Engineer: The target is a Barstar family protein from an Erysipelotrichia bacterium, and the binder is a nanobody, numbered straight along its chain.
Target sequence: MNIYILNGKMFTTKKEAYSYLKRILPLPTYFSNNLDSLYDCLVDYLQNATIILINQKDLLDNLNDYGKNIIDVFEDVTKNVENFTFIKQ
Starting nanobody: QVQLVQSGGGLVQAGGSLRLSCAASVRIDDNVQVGWYRQAPGKQRELVADIFNEDLIVYADSGKGRFTISRDNAKNTVYLQMNRLKPEDTAVYYCHAVFDGEGPILAWGQGTQVTVSS
Every structure and every binding outcome we discuss is the output of a prediction model, not a measurement.

Engineer: The first round changes Pro104, in the binder's CDR3, to arginine: Pro104Arg. I'd welcome your opinion on whether it pushes the affinity of the binder up or down.

Analyst: Down, by a wide margin, in the prediction, so the starting design remains the parent. There, the binder's Pro104 lies against the target's Lys9, Met10 and Thr12. With arginine, the model finds no docked arrangement it can trust, so there are no new contacts to read. A likely reason is charge: arginine brings a positive group to a spot beside Lys9, which is positive too.

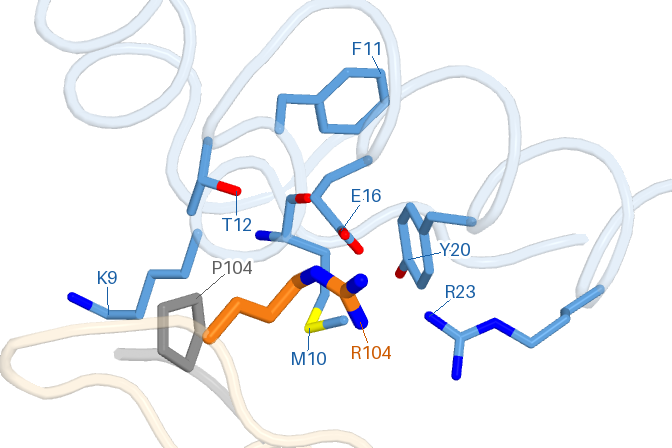
Close-up of Pro104Arg laid onto the earlier design's pose, with the old side chain in gray, the new one in orange and the target's Lys9, Met10, Phe11, Thr12, Glu16, Tyr20 and Arg23 in blue. Here and below, any dashes link polar atoms that lie close in one sampled model; a bond that most other predictions lack is treated as absent in the text.

Engineer: Next is Val58Ile, in CDR2. What does it do to the binder's affinity for the target?

Analyst: Nothing meaningful; predicted affinity holds steady, and the parent stays as it is. The binder's Val58 rests on Ile3 and Ile5, in a strand of the target. Isoleucine keeps both and also reaches Ile52 on a strand. The swap trades one greasy side chain for a slightly larger one, which probably explains why so little changes: the added contact brings no clear predicted benefit.

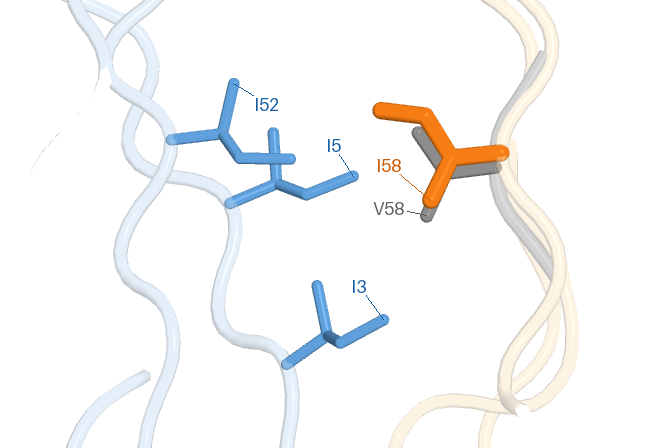
Close-up of Val58Ile with the target's Ile3, Ile5 and Ile52.

Engineer: The following round joins two changes, Gln33Asn in CDR1 + Ile105Pro in CDR3. Tell me whether this variant gains or loses affinity for the target.

Analyst: It loses affinity, heavily, by the model's reckoning, and the parent is kept. In the parent, the binder's Gln33 hydrogen-bonds to the target's Asn7 and sits against Ile54, while Ile105 only grazes Met10. The variant gives no dependable complex, so neither new side chain can be placed. Asparagine is shorter than glutamine and may not reach as well, but proline can also disturb a loop's backbone. The round can't say which change does the damage.

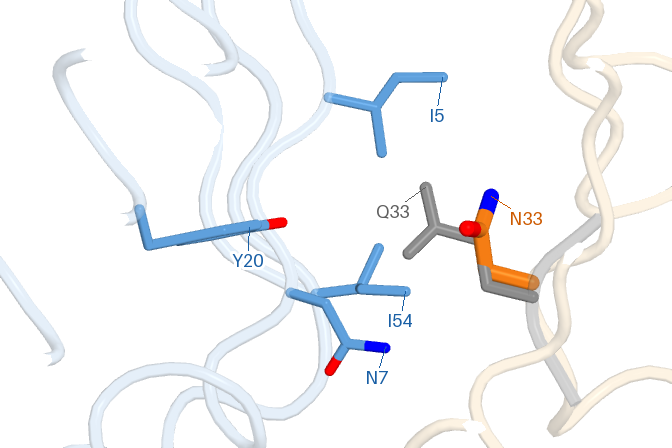
Close-up of Gln33Asn with the target's Ile5, Asn7, Tyr20 and Ile54.

Engineer: Now Asp50Trp, in CDR2. Is this variant a stronger binder than the parent?

Analyst: No, it is predicted to be far weaker, so Asp50 stays. In the parent, that aspartate lies against the target's Ile5. Once tryptophan replaces it, the model no longer settles on a believable way for the partners to meet. Size is the simplest suspect: tryptophan is much bulkier than aspartate, and a position already close to Ile5 may have no room for it.

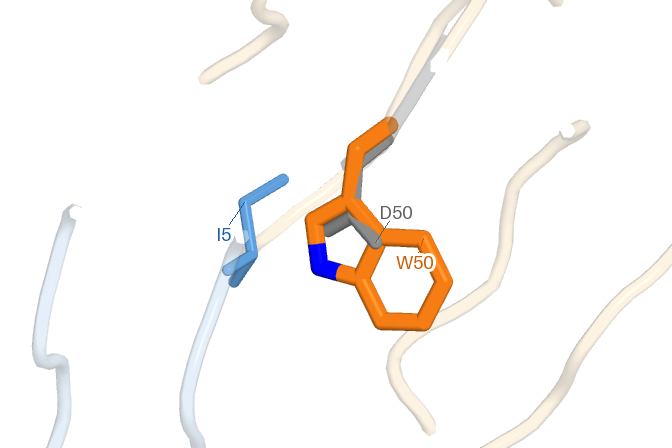
Close-up of Asp50Trp with the target's Ile5.

Engineer: Staying in CDR2, the next change is Phe52Val. Can you tell me whether it improves or worsens binding to the target?

Analyst: It improves predicted binding, and Phe52Val is carried forward into a new parent. The binder's Phe52 covers the target's Ile54. Valine still does so, and it touches Ile5 as well. The smaller side chain may simply fit better between these two isoleucines while staying just as water-shy as the surface it meets.

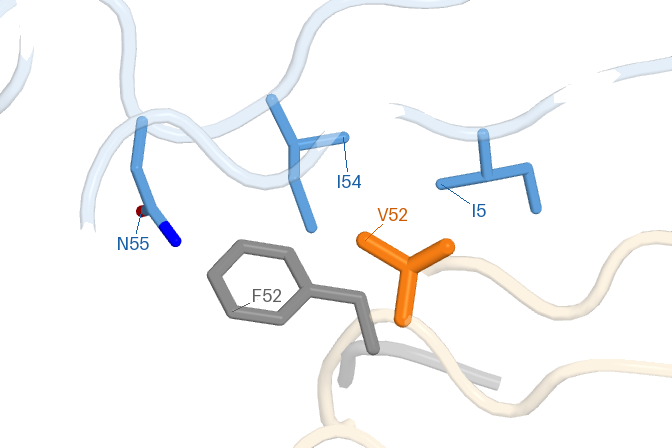
Close-up of Phe52Val with the target's Ile5, Ile54 and Asn55.

Engineer: On the parent with Val52, the round is Ile105Leu, in CDR3. Label the variant as gain, loss, or neutral with respect to binding.

Analyst: Neutral, according to the prediction; the parent keeps Ile105. Isoleucine here makes only marginal contact with the target's Met10, and leucine does the same. The two side chains are equally greasy and much alike in size, and a position that meets the target so lightly probably has little say in such a swap.

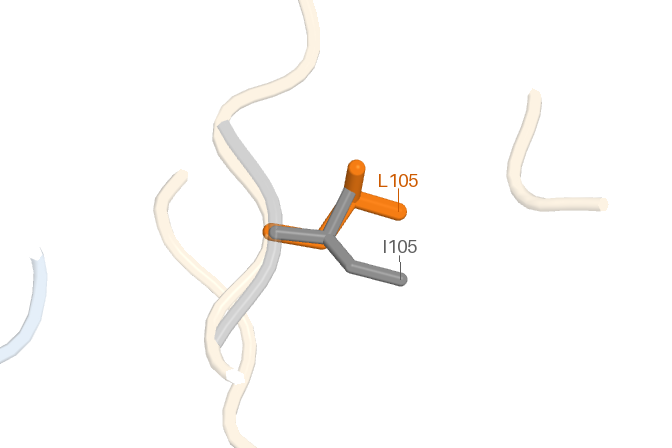
Close-up of Ile105Leu, with no target residue near enough to be drawn.

Engineer: Next door, Leu106Thr, also in CDR3. I'd welcome your opinion on whether it pushes the affinity of the binder up or down.

Analyst: Down, in the model's view, though the complex still forms; Leu106 is retained. The parent's leucine spreads over the target's Met10, Tyr20 and Arg23, all on helices. Threonine holds on to Met10 alone. It is smaller and more polar than leucine, so it likely covers less of this surface and offers nothing in exchange.

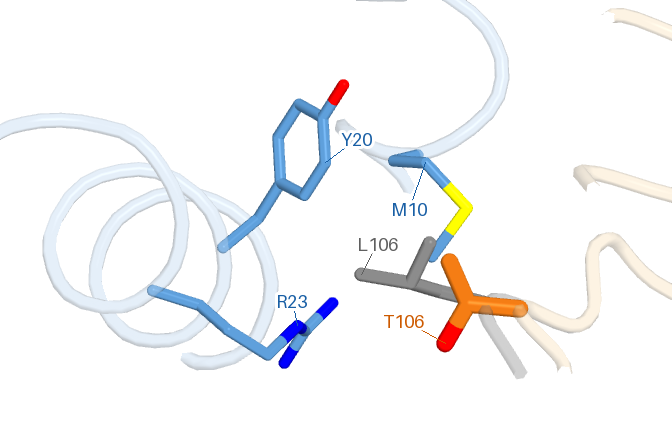
Close-up of Leu106Thr with the target's Met10, Tyr20 and Arg23.

Engineer: Another pair: Leu56Gln in CDR2 + Asp100His in CDR3. What does it do to the binder's affinity for the target?

Analyst: Lowers it, severely, as predicted, and neither change is kept. In the parent, the binder's Leu56 leans on the target's Gln89, and Asp100 forms a salt bridge with Lys9. The variant produces no pose worth interpreting. Histidine lacks aspartate's negative charge, so losing the pairing with Lys9 is a reasonable suspicion. Still, Leu56Gln comes along with it, and the blame can't be divided.

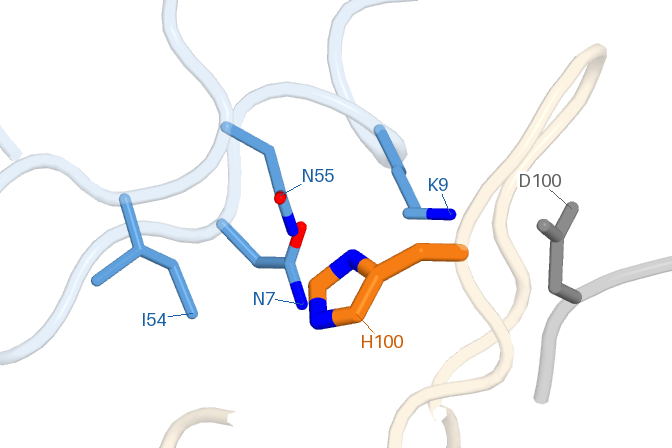
Close-up of Asp100His laid onto the earlier design's pose, with the target's Asn7, Lys9, Ile54 and Asn55.

Engineer: Position 100 returns in Asp100Gln + Ile105Leu, on the same parent. Tell me whether this variant gains or loses affinity for the target.

Analyst: It loses affinity in the prediction, a plain drop, and the parent stands. The binder's Gln100 still lies beside the target's Lys9, but the salt bridge is gone, since glutamine carries no charge. Leu105 grazes Met10 just as Ile105 did, and Pro104 lets go of Met10. Because Ile105Leu alone is neutral on this very parent, the loss most likely traces to Asp100Gln.

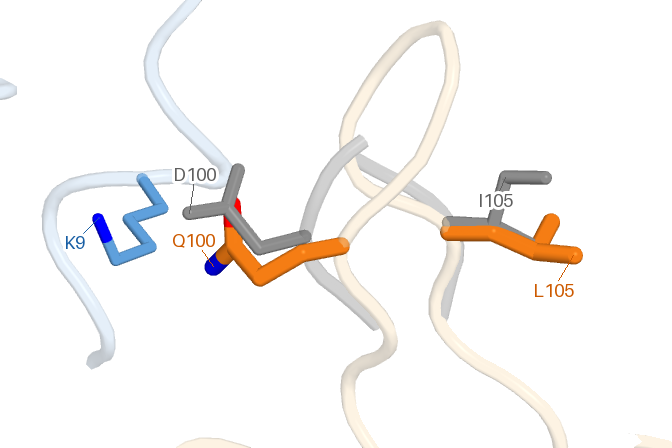
Close-up of Asp100Gln + Ile105Leu with the target's Lys9.

Engineer: Then Tyr59Leu in CDR2 + Pro104Leu in CDR3. Is this variant a stronger binder than the parent?

Analyst: No, much weaker by prediction, so Tyr59 and Pro104 both remain. The binder's Tyr59 has only a fleeting touch on the target's Ile3, whereas Pro104 sits snugly on Lys9, Met10 and Thr12. With both replaced, no convincing complex emerges. Pro104Arg also fails badly, which makes position 104 a natural suspect. But leucine is never tried there alone, so Tyr59Leu may share the blame.

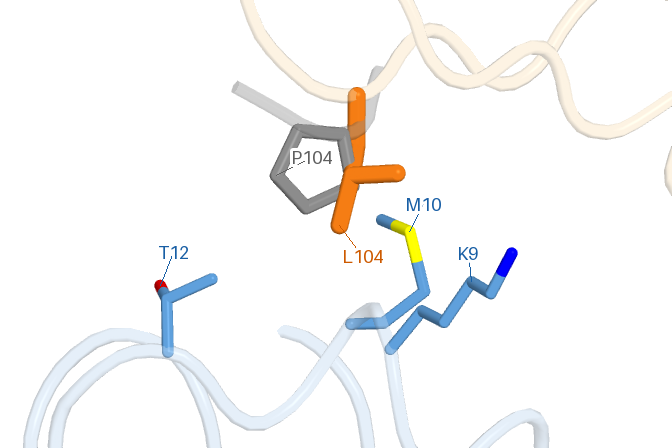
Close-up of Pro104Leu with the target's Lys9, Met10 and Thr12.

Engineer: Back to position 106, this time Leu106Val. Can you tell me whether it improves or worsens binding to the target?

Analyst: Worsens it, drastically, if the model is right; leucine stays. In the parent, Leu106 covers the target's Met10, Tyr20 and Arg23. With valine, the model can't commit to a docked arrangement. Valine is shorter than leucine and may not fill the same space. That doesn't explain why it fares worse than threonine, which is about the same size, and the contacts don't settle the matter.

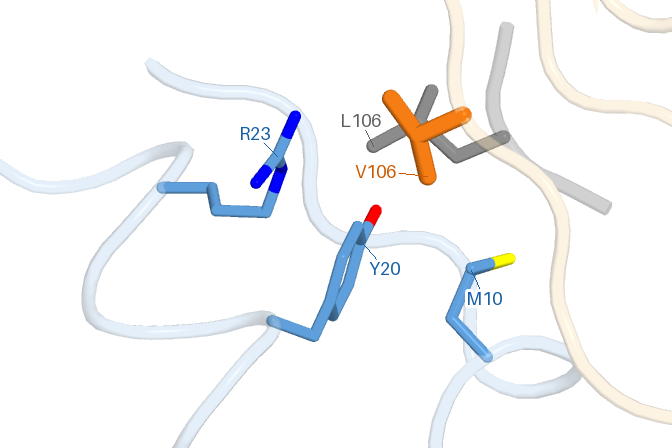
Close-up of Leu106Val with the target's Met10, Tyr20 and Arg23.

Engineer: In CDR1, Gln33Glu. Label the variant as gain, loss, or neutral with respect to binding.

Analyst: Gain, as predicted, and Gln33Glu joins Phe52Val in the new parent. The binder's Glu33 keeps what Gln33 had, the hydrogen bond to the target's Asn7 and the contact with Ile54. Elsewhere, Val52 gives up its touch on Ile5. Glutamate is nearly the same size as glutamine but negatively charged, which fits the preserved contacts. Those contacts don't show where the improvement comes from.

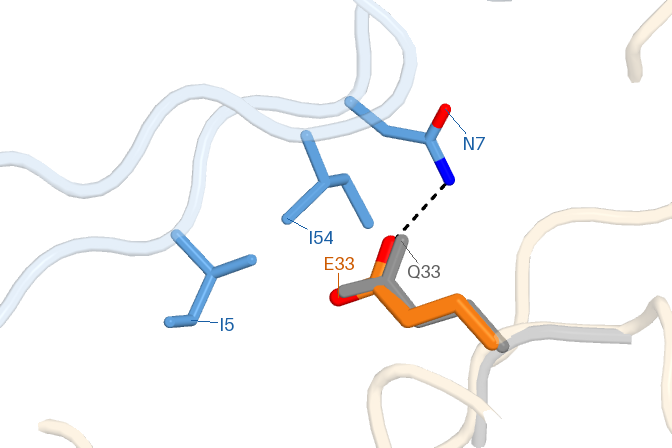
Close-up of Gln33Glu with the target's Ile5, Asn7 and Ile54.

Engineer: On that parent, Leu106Glu. I'd welcome your opinion on whether it pushes the affinity of the binder up or down.

Analyst: Up, the model says, and Leu106Glu is carried forward. In this parent, Leu106 rests on the target's Met10 and Tyr20. Glutamate stays against Met10, leaves Tyr20, and forms a salt bridge with Arg23. Opposite charges attract, so that pairing probably more than repays the lost greasy contact. Threonine, which is polar but uncharged, had no such compensation.

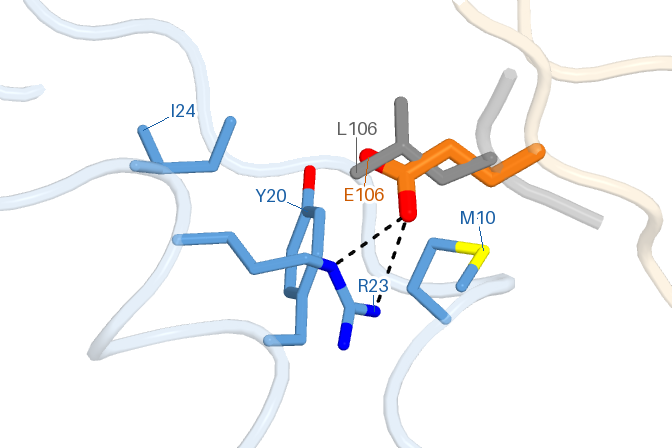
Close-up of Leu106Glu with the target's Met10, Tyr20, Arg23 and Ile24.

Engineer: The parent now has Glu33, Val52 and Glu106. The next change puts the original residue back in CDR2: Val52Phe. What does it do to the binder's affinity for the target?

Analyst: Lowers it, on the prediction, so Val52 stays. The binder's valine sits on the target's Ile54. Phenylalanine does too, and extends to Asn55. The extra contact doesn't translate into stronger predicted binding, perhaps because a large aromatic ring suits the polar Asn55 poorly. The result agrees with the earlier swap in the other direction.

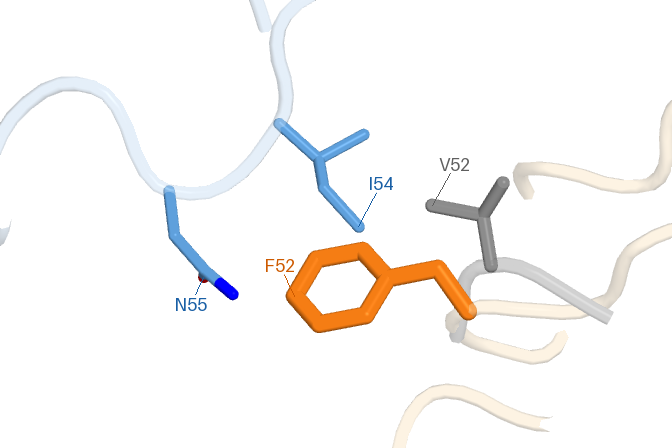
Close-up of Val52Phe with the target's Ile54 and Asn55.

Engineer: Position 33 again, now Glu33Tyr. Tell me whether the variant gains or loses affinity for the target.

Analyst: It loses affinity, and the predicted loss is large; Glu33 is kept. The binder's Tyr33 stays against the target's Ile54, adds Lys9, and hydrogen-bonds to Asn55, but the bond to Asn7 disappears. Farther off, Leu56 comes away from Gln89 and Val98 from Asn7. Tyrosine is much bulkier than glutamate, so it may be displacing its neighbors, and the new contacts don't make up for it.

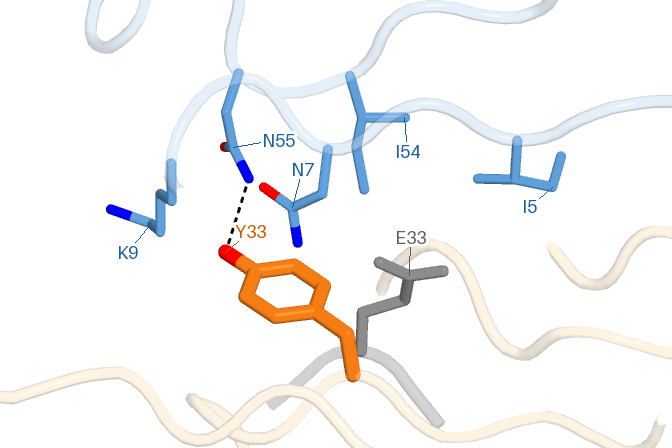
Close-up of Glu33Tyr with the target's Ile5, Asn7, Lys9, Ile54 and Asn55.

Engineer: This round pairs Val34Ser in CDR1 + Val98Ile in CDR3. Is this variant a stronger binder than the parent?

Analyst: Yes, stronger, by prediction, and both changes enter the parent. The binder's Val98 touches the target's Asn7 and Met10; Ile98 keeps both and gains Tyr20, plausibly because it is larger. Position 34 has no lasting contact with the target before or after. Val98Ile therefore has the visible effect, but with no variant separating the two, the credit stays shared.

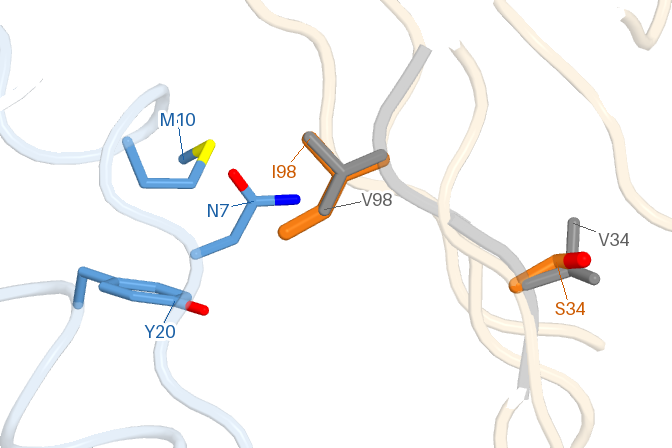
Close-up of Val98Ile + Val34Ser with the target's Asn7, Met10 and Tyr20.

Engineer: Which design stands as the overall best, then?

Analyst: This last one, with Gln33Glu, Val34Ser, Phe52Val, Val98Ile and Leu106Glu. It is predicted to bind far better than the start.
Best design: QVQLVQSGGGLVQAGGSLRLSCAASVRIDDNVESGWYRQAPGKQRELVADIVNEDLIVYADSGKGRFTISRDNAKNTVYLQMNRLKPEDTAVYYCHAIFDGEGPIEAWGQGTQVTVSS

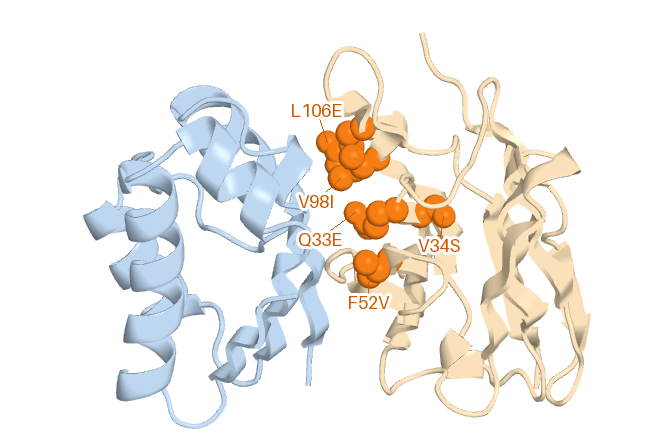
The whole final complex, target in pale blue and binder in pale orange, with the side chains that differ from the start as orange spheres.

Engineer: What does this target want from a binder?

Analyst: The predictions favor a greasy patch flanked by well-placed negative charges. Against the target's strand isoleucines, position 52 favors compact valine over phenylalanine, in both directions tested. Position 58 accepts valine or isoleucine equally. Leu47 also lies on Ile3 and Ile5, though it is never varied. Asp50 is best left alone, at least not swapped for tryptophan.

At position 33, glutamate is preferred to glutamine, both bonding to Asn7, while bulky tyrosine is strongly disfavored. Near the helices, the target's positive residues reward acids: Asp100 pairs with Lys9, and Glu106 with Arg23. At 106, leucine is second best, and threonine and valine are worse. Pro104 should stay, certainly not become arginine; leucine there is doubtful, having been tested only alongside Tyr59Leu. Isoleucine at 98 looks useful, with the caveat that it arrives with Ser34.

What to avoid, then, is added bulk at 33, 50 or 52, positive charge beside Lys9, and the loss of an acid that already has a basic partner.